# Nanobody mutants against a DUF1311 domain-containing protein from Enterobacterales

Target, DUF1311 domain-containing protein: MNHTKIVPSLFVFIPFVLHASNPCSDIKLSAQVFLCSKVTFEHSDSELNNTYKNLLSTVRKEYSTQPDLAVEYIEKIKSSQRAWLNFRDANCAVYSFQIDEKSQAYDTAMYSCKNDMTRERIEGLKDILAQ

Starting nanobody: QVKLQESGGGLVQPGGSLRLSCASSVPISRLYIVGWYRQAPGKQRELVAGILRGSTITYADSVKGRFTISRDDAKNTVFLQMNSLTTEDTAVYYCNAFNLVGNDLESYWGQGTQVTVSS

A model of the two together, with the target as the first chain:
């Protein structure tokens, strides 16, 4: 499934990008739109993974005296996240359907769509954390 | 094809403000990046501010904190609010967008609007 594709992309983009190489700061060509979209998604995907890990850690701490309940809650959170990741990939494939999958424009469209959904999901996970 | 029309340029004193508008013939939500570029006499065209598809915003370092890009989807319009203007901001300001045509993102430009900051 597409979960593994997202995780490797996140780790390829480490936020040590030198300031002089910001791909979103001078866009004149479609290849620069692509690179900007890719970097933007990699950043939001990294934030998603961090938010998710913080959520699981918070549950473990808050339910430390009720381990069976912690396991059950964590299992529901993990199931929700897997379902959401599958939905994200499938949904963005629908939005990109009429673009040749081998083209750079396809990748740009996929990164843009995934970034939108990922930012929304980050806020959803933060709402759970704020409970 | 995408048509972009700028308006709102003019002459303004240093420290003043202007608001530029860019009307698009297609919904802003369909554009992969839409934004403002400027070109001063004898200079290269540079990005000022842009909105990536999905609401992520980018600014040139030289305008951060002074300029704000925004959009009104109902009007198919992107705005650039320019505050605290200096003579260094004098340029022709262009609206630009990338739109998907077939398997390629294609770039479209407006005709430009002059902004002159002068005492």
């Amino acid at each position: 499934m597409n979960h593994t594709k997202i995780v490797p992309s996140l780790f390829v983009f480490i936020p040590f990008v030198l300031h002089a190489s910001n791909p979103c700061s001078d866009i004149k060509l479609s290849a620069q739109v692509f690179l900007c979209s890719k970097v933007t998604f990699e950043h939001s995907d990294s934030e998603l993974n961090n938010t998710y890990k913080n959520l699981l850690s918070t549950v473990r701490k808050e339910y430390s005296t009720q381990p069976d309940l912690a396991v059950e809650y964590i299992e529901k959170i993990k199931s929700s996240q897997r379902a959401w990741l599958n939905f994200r990939d499938a949904n963005c494939a629908v939005y990109s359907f009429q673009i040749d999958e081998k083209s750079q424009a396809y990748d740009t469209a996929m990164y843009s769509c995934k970034n939108d959904m990922t930012r929304e999901r980050i806020e959803g996970l933060k709402d759970i954390l704020a409970q | 094809q995408v048509k972009l029309q700028e308006s709102g340029g003019g002459l303004v004193q240093p420290g003043g403000s202007l608001r530029l508008s860019c009307a698009s013939s297609v919904p802003i939500s369909r554009l992969y990046i839409v934004g403002w570029y400027r070109q001063a006499p004898g200079k290269q065209r540079e990005l000022v501010a842009g909105i990536l598809r999905g609401s992520t915003i980018t600014y040139a370092d030289s305008v951060k904190g002074r300029f704000t890009i925004s959009r009104d989807d109902a009007k198919n319009t992107v705005f650039l609010q320019m505050n605290s203007l200096t003579t260094e901001d004098t340029a022709v300001y262009y609206c630009n967008a990338f739109n998907l045509v077939g398997n390629d993102l294609e770039s479209y430009w407006g005709q430009g609007t002059q902004v002159t900051v002068s005492s």

Every structure and every outcome below was computed by a structure prediction model, and none has been tested in the laboratory. Residues are numbered sequentially along each chain.

## I33F

The first mutant carried a single change in CDR1 of the binder, I33F. It was far superior to the starting design by the score and became the parent for what followed. I33 had sat against I27 and V33 of the target, and F33 rested on the same two residues. The contacts therefore do not separate the two side chains. A plausible reason is that the larger aromatic ring covers more of this nonpolar surface.

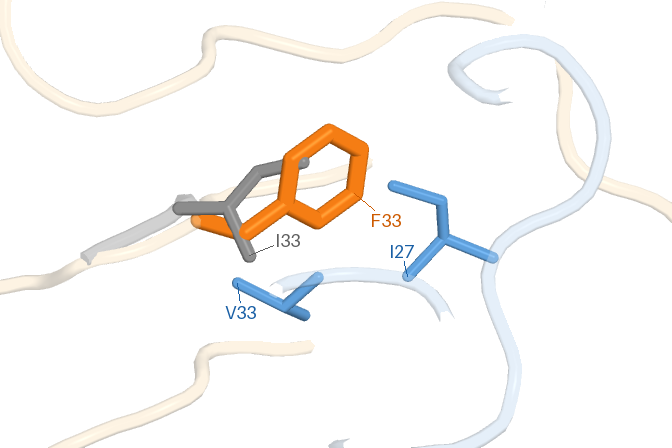
Close-up of I33F, with the old side chain in gray, the new one in orange and target residues I27 and V33 in blue. These views use one predicted model apiece and draw its polar contacts as dashes; a bond that most other predictions lack is treated as absent in the text.

## F33E, N99A and L105I

This mutant combined F33E in CDR1 with N99A and L105I in CDR3. It was far inferior by the score, and the parent was kept. In the parent, F33 lay against target I27 and V33, L105 lay against target V33 and T108, and N99 had no lasting contact. The model gave no reliable placement for the mutant, so its new contacts cannot be read. The negative charge of E33 probably suited the nonpolar I27 and V33 poorly, but the three changes were not separated.

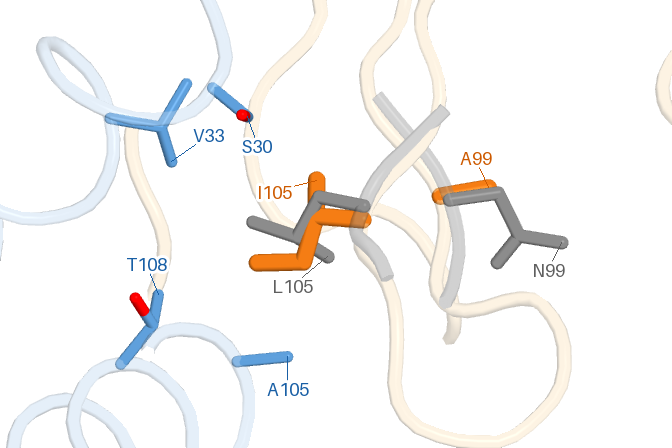
Close-up of N99A and L105I, with the mutant laid onto the parent's pose, near target residues S30, V33, A105 and T108.

## Y32T, G54K and T58N

Three changes were made together: Y32T in CDR1, and G54K and T58N in CDR2. The mutant was superior by the score and is expected to be a stronger binder, so it became the new parent. Y32 had rested on target T108, A109 and S112, whereas T32 made only slight contact with V33, T108 and S112. G54 had been only lightly in touch with D116, but K54 settled firmly against it. T58 had leaned on C24; N58 touched C24 and S25 and hydrogen-bonded to N22 and to the backbone of C24.

Nearby, binder R53 gained a hydrogen bond to Y95 and contact with Y95 and S112, while S55 lost its hydrogen bond to R119 and L105 its contact with T108. The opposite charges of K54 and D116 offer one likely source of the gain, though no single change can be credited.

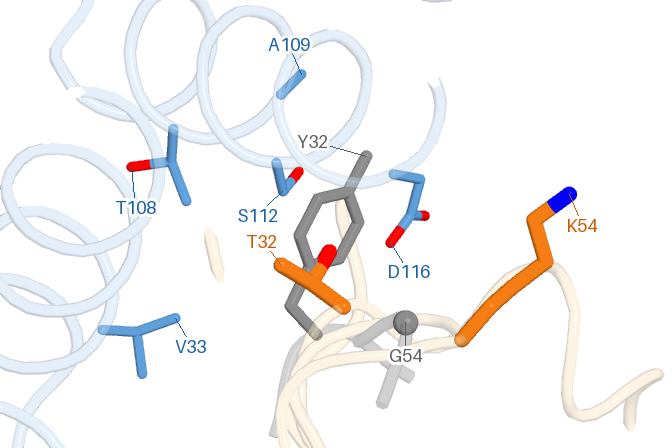
Close-up of Y32T and G54K near target residues V33, T108, A109, S112 and D116.

## F98V, L100R and G102Y

All three changes fell in CDR3: F98V, L100R and G102Y. The mutant was far inferior by the score, and the parent stayed in place. F98 had covered target I27, L29, S30 and V33, L100 had touched I99 and A105, and G102 had only grazed I99. No trustworthy pose was obtained for the mutant. Valine offers less nonpolar surface than phenylalanine, which may have weakened the hold on I27, L29 and V33, but the share of each change is unknown.

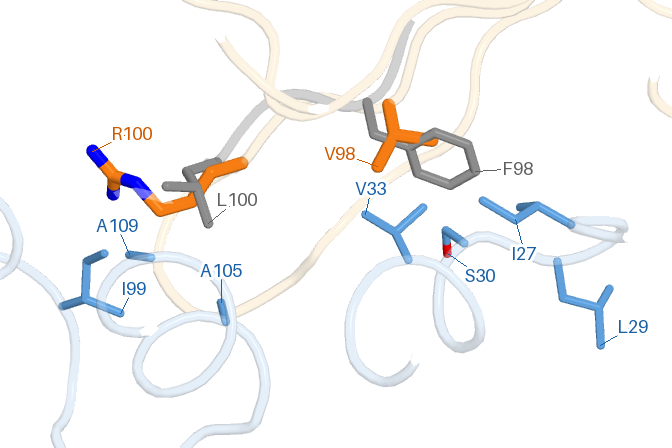
Close-up of F98V and L100R near target residues I27, L29, S30, V33, I99, A105 and A109.

## L52Y and S55G

Here two CDR2 residues changed, L52Y and S55G. By the score the mutant was far inferior, and it was not carried forward. L52 had nestled against target S37, T40 and S112, and S55 had hydrogen-bonded to D116. The prediction for the mutant was too uncertain to show what replaced those contacts. Glycine has no side chain with which to keep the hydrogen bond to D116, which may have contributed; the effect of L52Y cannot be told apart from it.

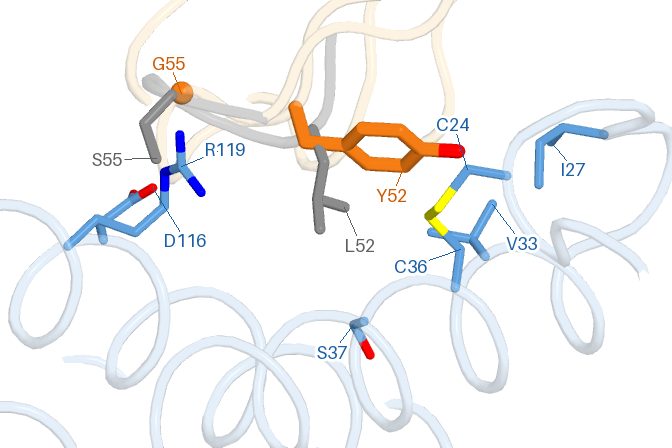
Close-up of L52Y and S55G, with the mutant laid onto the parent's pose, near target residues C24, I27, V33, C36, S37, D116 and R119.

## L52I, K54G and L105I

This mutant joined L52I and K54G in CDR2 to L105I in CDR3. It ranked far inferior by the score, leaving the parent unchanged. In the parent, L52 met target S37, T40 and S112, K54 met D116, and L105 met S30 and V33. Again the model could not place the mutant with confidence. K54G removed a positive charge facing the acidic D116, a likely cost, although the two leucine-to-isoleucine changes may have mattered as well.

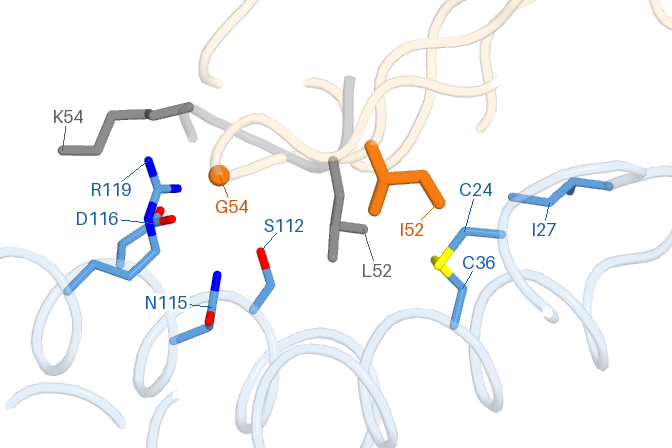
Close-up of L52I and K54G near target residues C24, I27, C36, S112, N115, D116 and R119.

## F33M and N103Y

F33M in CDR1 was paired with N103Y in CDR3. The mutant is expected to be a much weaker binder, and the parent was retained. F33 had lain over target I27 and V33, while N103 had touched D100 and hydrogen-bonded to its backbone. The mutant's pose was not dependable enough to show new contacts. Methionine is nonpolar but lacks the aromatic ring of phenylalanine, which may have counted against it; the pair leaves the weight of each change open.

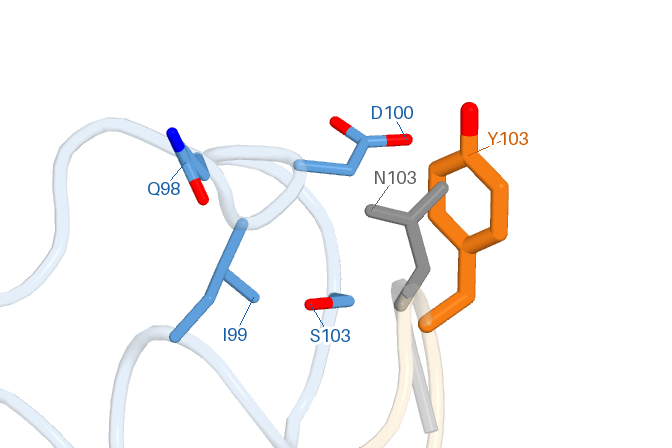
Close-up of N103Y near target residues Q98, I99, D100 and S103.

## R53H and L105T

The next mutant carried R53H in CDR2 and L105T in CDR3. It was far inferior by the score and was set aside. R53 had formed a salt bridge with target D116, hydrogen-bonded to Y95 and touched Y95 and S112. H53 kept much of this, with hydrogen bonds to Y95 and D116 and contact with Y95, S112 and D116. The clearer loss was at position 105, where leucine had rested on S30 and V33 and threonine made only slight contact with S30. The smaller, more polar threonine probably suited V33 less well, but R53H may also have contributed.

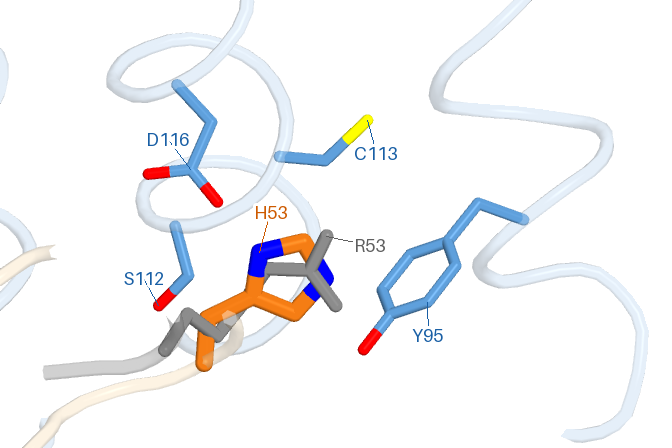
Close-up of R53H near target residues Y95, S112, C113 and D116.

## L100R, N103Y and L105Y

Three CDR3 changes were combined: L100R, N103Y and L105Y. The outcome was a large loss, with the mutant far inferior by the score, and the parent was kept. R100 held contact with target I99 but lost A105. Y103 touched I99 and D100 without the earlier hydrogen bond to the D100 backbone. Y105 moved from S30 and V33 to A105 and T108. The mutant thus still had contacts at all three positions, and one possible reason for its poor rank is the lost hydrogen bond at D100. The trial does not divide the loss among the changes.

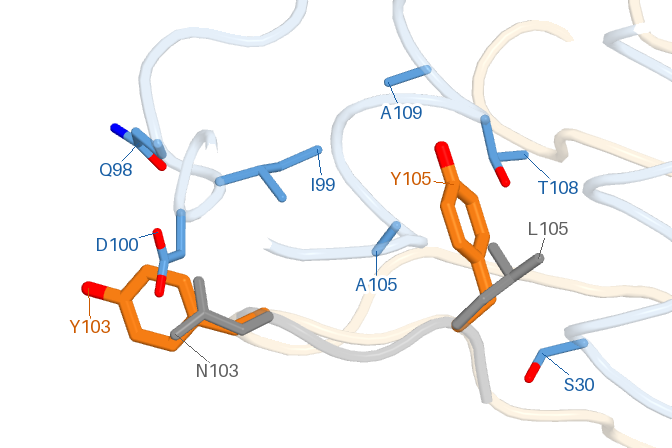
Close-up of N103Y and L105Y near target residues S30, Q98, I99, D100, A105, T108 and A109.

## N103S

A single CDR3 change, N103S, was tested. The mutant was inferior by the score, a plain loss rather than a large one, and the parent remained. N103 had touched target D100 and hydrogen-bonded to its backbone; binder S103 made only slight contact with target D100, S103 and A105. Elsewhere, R53 gained contact with C113, L100 with A109, and the backbone of S55 a hydrogen bond to D116, while L52 lost T40. Serine's shorter side chain probably could not replace the contacts of asparagine at D100, and the gains elsewhere did not make up for it.

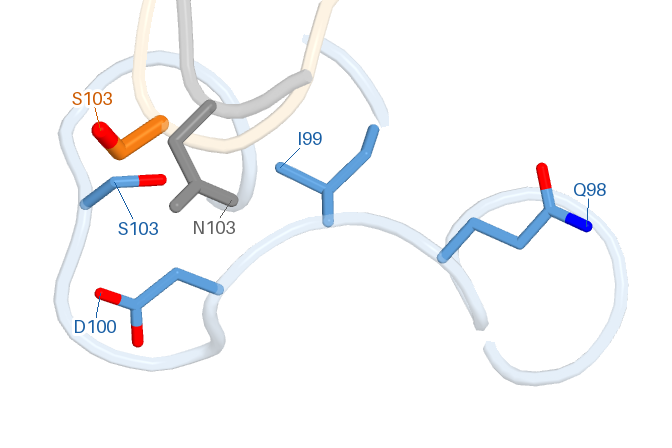
Close-up of N103S near target residues Q98, I99, D100 and S103.

## F33I and S55L

F33I in CDR1 was combined with S55L in CDR2. This mutant was far inferior by the score, so the parent stood. I33 kept its contact with target V33 but lost I27. L55 gave up the hydrogen bond to D116 and lay against R119 instead. R53 gained contact with D116 and L105 with T108, but both F98 and L105 let go of S30. Swapping a polar serine for a nonpolar leucine beside charged residues was probably unfavorable. The return to isoleucine also reversed a change that had helped when made alone.

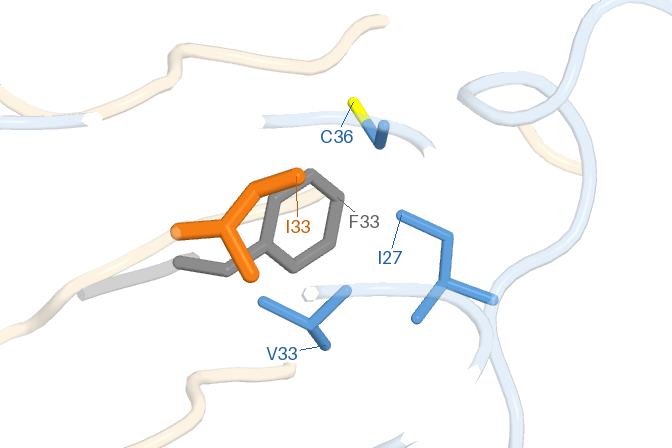
Close-up of F33I near target residues I27, V33 and C36.

## T56D, L100F and N103W

This mutant brought together T56D in CDR2 and L100F and N103W in CDR3. By the score it was far inferior, and nothing was carried forward. T56 had rested on target T40 and hydrogen-bonded to N115, L100 had touched I99 and A105, and N103 had held D100 through contact and a hydrogen bond to its backbone. The mutant had no well-defined predicted pose. Tryptophan is much larger than asparagine and may not have fitted beside D100, but the other two changes could equally be involved.

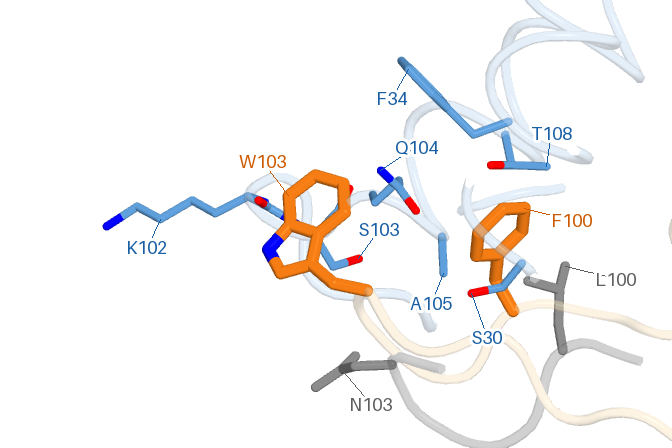
Close-up of L100F and N103W, with the mutant laid onto the parent's pose, near target residues S30, F34, K102, S103, Q104, A105 and T108.

## N58M and L105E

N58M in CDR2 was made with L105E in CDR3. The mutant was far inferior by the score, and the parent was unchanged. N58 had hydrogen-bonded to target N22 and to the backbone of C24 while touching C24 and S25; L105 had sat on S30 and V33. The model reached no firm placement for the mutant. A negative charge at position 105 was probably a poor match for V33, and methionine could not make the side-chain hydrogen bonds of N58. The two effects were not separated.

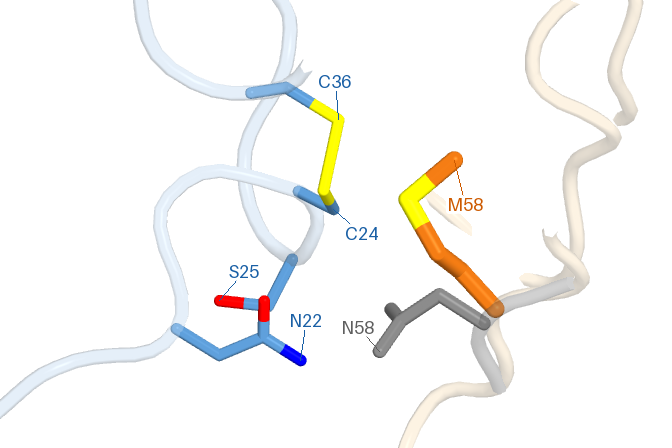
Close-up of N58M, with the mutant laid onto the parent's pose, near target residues N22, C24, S25 and C36.

## T56V and N99H

T56V in CDR2 and N99H in CDR3 were introduced together. The mutant was superior by the score, is expected to bind more strongly, and became the new parent. Its direct contacts do not explain why. T56 had touched target T40 and hydrogen-bonded to N115, and V56 kept no lasting contact; position 99 had none before or after. Around them, R53 gained contact with D116 and I57 with C24. S55 exchanged its hydrogen bond to D116 for one to N115, and N58 lost its hydrogen bond to N22. Which change helped remains unknown.

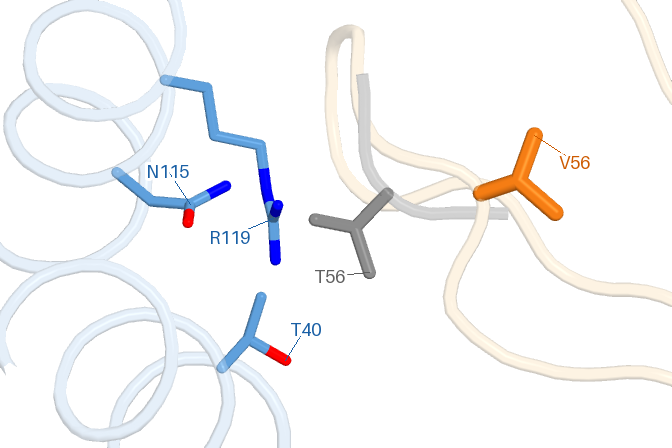
Close-up of T56V near target residues T40, N115 and R119.

## L52F and K54G

Two CDR2 changes, L52F and K54G, were made in the new parent. The mutant was far inferior by the score and was dropped. L52 had rested on target S37 and T40, and K54 on D116. No credible pose emerged from which to read the replacements. Loss of the lysine charge near D116 may have hurt, but this pair alone cannot show how much came from L52F.

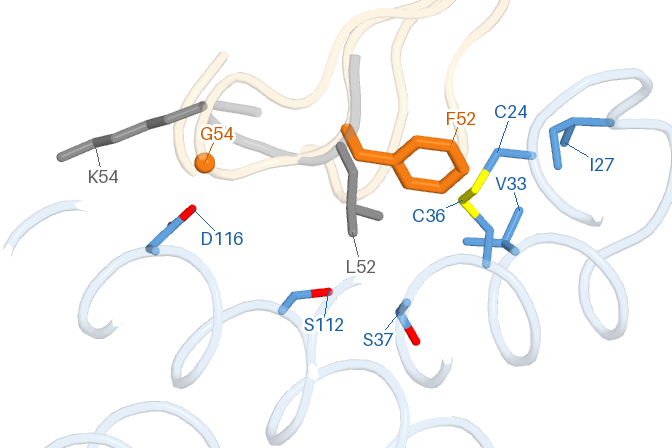
Close-up of L52F and K54G near target residues C24, I27, V33, C36, S37, S112 and D116.

## R53Y, G102L and L105N

This mutant combined R53Y in CDR2 with G102L and L105N in CDR3. It was inferior by the score, a plain loss, and the parent was kept. Y53 touched target Y95, S112 and D116 but could not keep the salt bridge that R53 had made with D116. L102 formed a backbone-to-backbone hydrogen bond with D100, and N105 had only slight contact with S30, V33, A105 and T108.

R30 and S29 gained hydrogen bonds at Y95, and T32 gained contact with T108. Against that, I57 lost T40, and N103 lost both its contact and its hydrogen bond at D100. The missing charge pair is one probable cost among several.

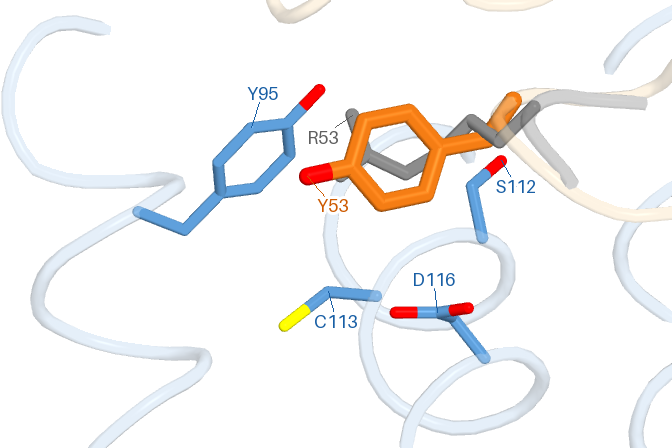
Close-up of R53Y near target residues Y95, S112, C113 and D116.

## L52F

L52F was then tested by itself. The mutant was far inferior by the score, so this change alone was enough for a large loss, and the parent remained. F52 touched more of the target than L52 had: C36, S37, T40 and S112, rather than S37 and T40 only. L100 also gained A109. However, K54 lost D116, I57 lost T40 and N58 lost C24. The bulkier ring probably disturbed its CDR2 neighbors, costing more than its own added contacts returned.

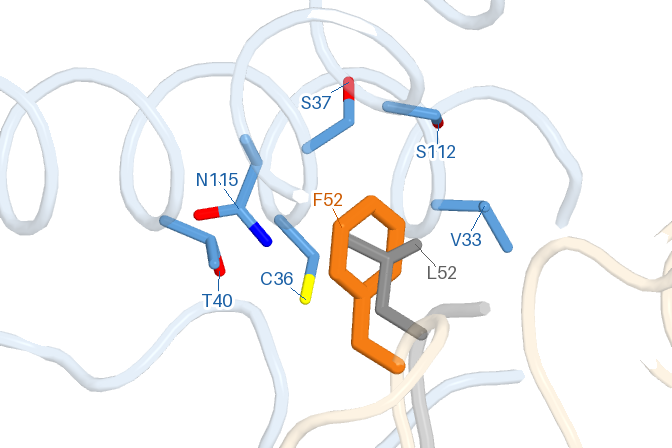
Close-up of L52F near target residues V33, C36, S37, T40, S112 and N115.

## F98N and N103Q

Two CDR3 changes were paired, F98N and N103Q. The mutant was far inferior by the score, and the parent was retained. F98 had covered target I27, L29, S30 and V33, whereas N98 made only slight contact with V33. Q103 still touched D100 and hydrogen-bonded to it, though no longer to its backbone. R30 gained a hydrogen bond to target Q98, and L100 gained A109. Replacing an aromatic side chain with a small polar one on a largely nonpolar surface is the likelier cause, but N103Q was not tested alone.

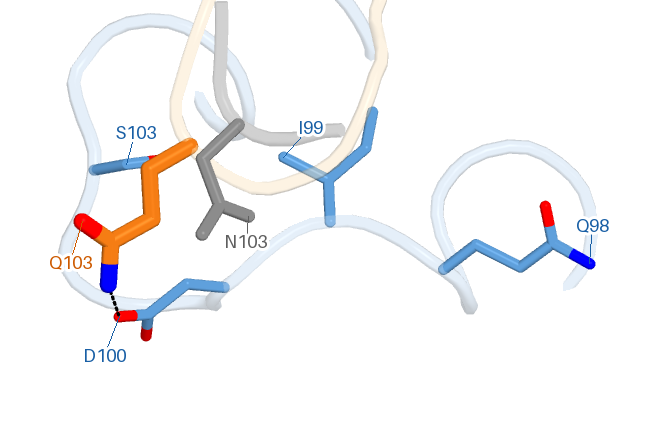
Close-up of N103Q near target residues Q98, I99, D100 and S103.

## The best design

The best design was the T56V and N99H mutant, which also carried I33F, Y32T, G54K and T58N. It was far superior to the starting nanobody by the score.

Final nanobody: QVKLQESGGGLVQPGGSLRLSCASSVPISRLTFVGWYRQAPGKQRELVAGILRKSVINYADSVKGRFTISRDDAKNTVFLQMNSLTTEDTAVYYCNAFHLVGNDLESYWGQGTQVTVSS

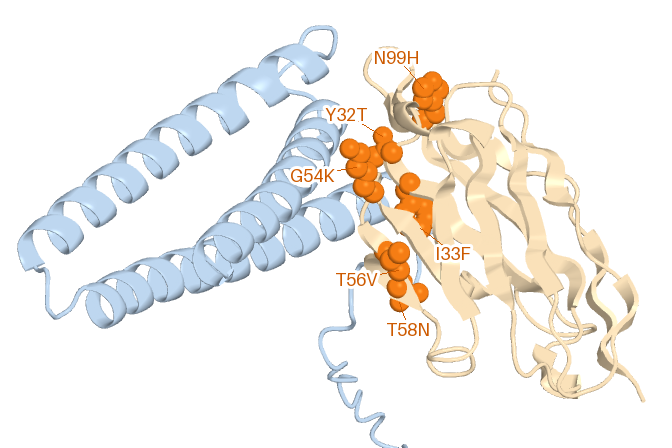
The whole final complex, with the target in pale blue, the binder in pale orange and the side chains that differ from the start as orange spheres.

## What this target wants from a binder

The predictions favor a nonpolar core. F33 and F98 cover target I27 and V33, with F98 also reaching L29, and L105 adds to the cover on V33. Phenylalanine over isoleucine at position 33 has the clearest support, from a single change. At 98, valine and asparagine appeared only in losing combinations. At 105, isoleucine, threonine, tyrosine, glutamate and asparagine did too, so leucine is favored there without being proven essential. L100, beside I99 and A105, has similar, indirect support.

Position 52 favors leucine. Phenylalanine alone brought a large predicted loss despite touching more residues, a warning against judging a change by its own contacts. Isoleucine and tyrosine also lost, but in company.

Around the acidic D116, the predictions favor positive side chains at 53 and 54 and a small polar serine at 55, although none of these was isolated. N103 suits D100: serine alone was worse, and tyrosine, tryptophan and glutamine fared badly in combinations. N58 is a reasonable choice beside C24 and S25, with the same reservation.

The benefit of T56V with N99H is best kept as an observation without a mechanism. Changes to avoid are charged or small polar side chains over I27 and V33, added bulk at position 52, and the loss of positive charge near D116.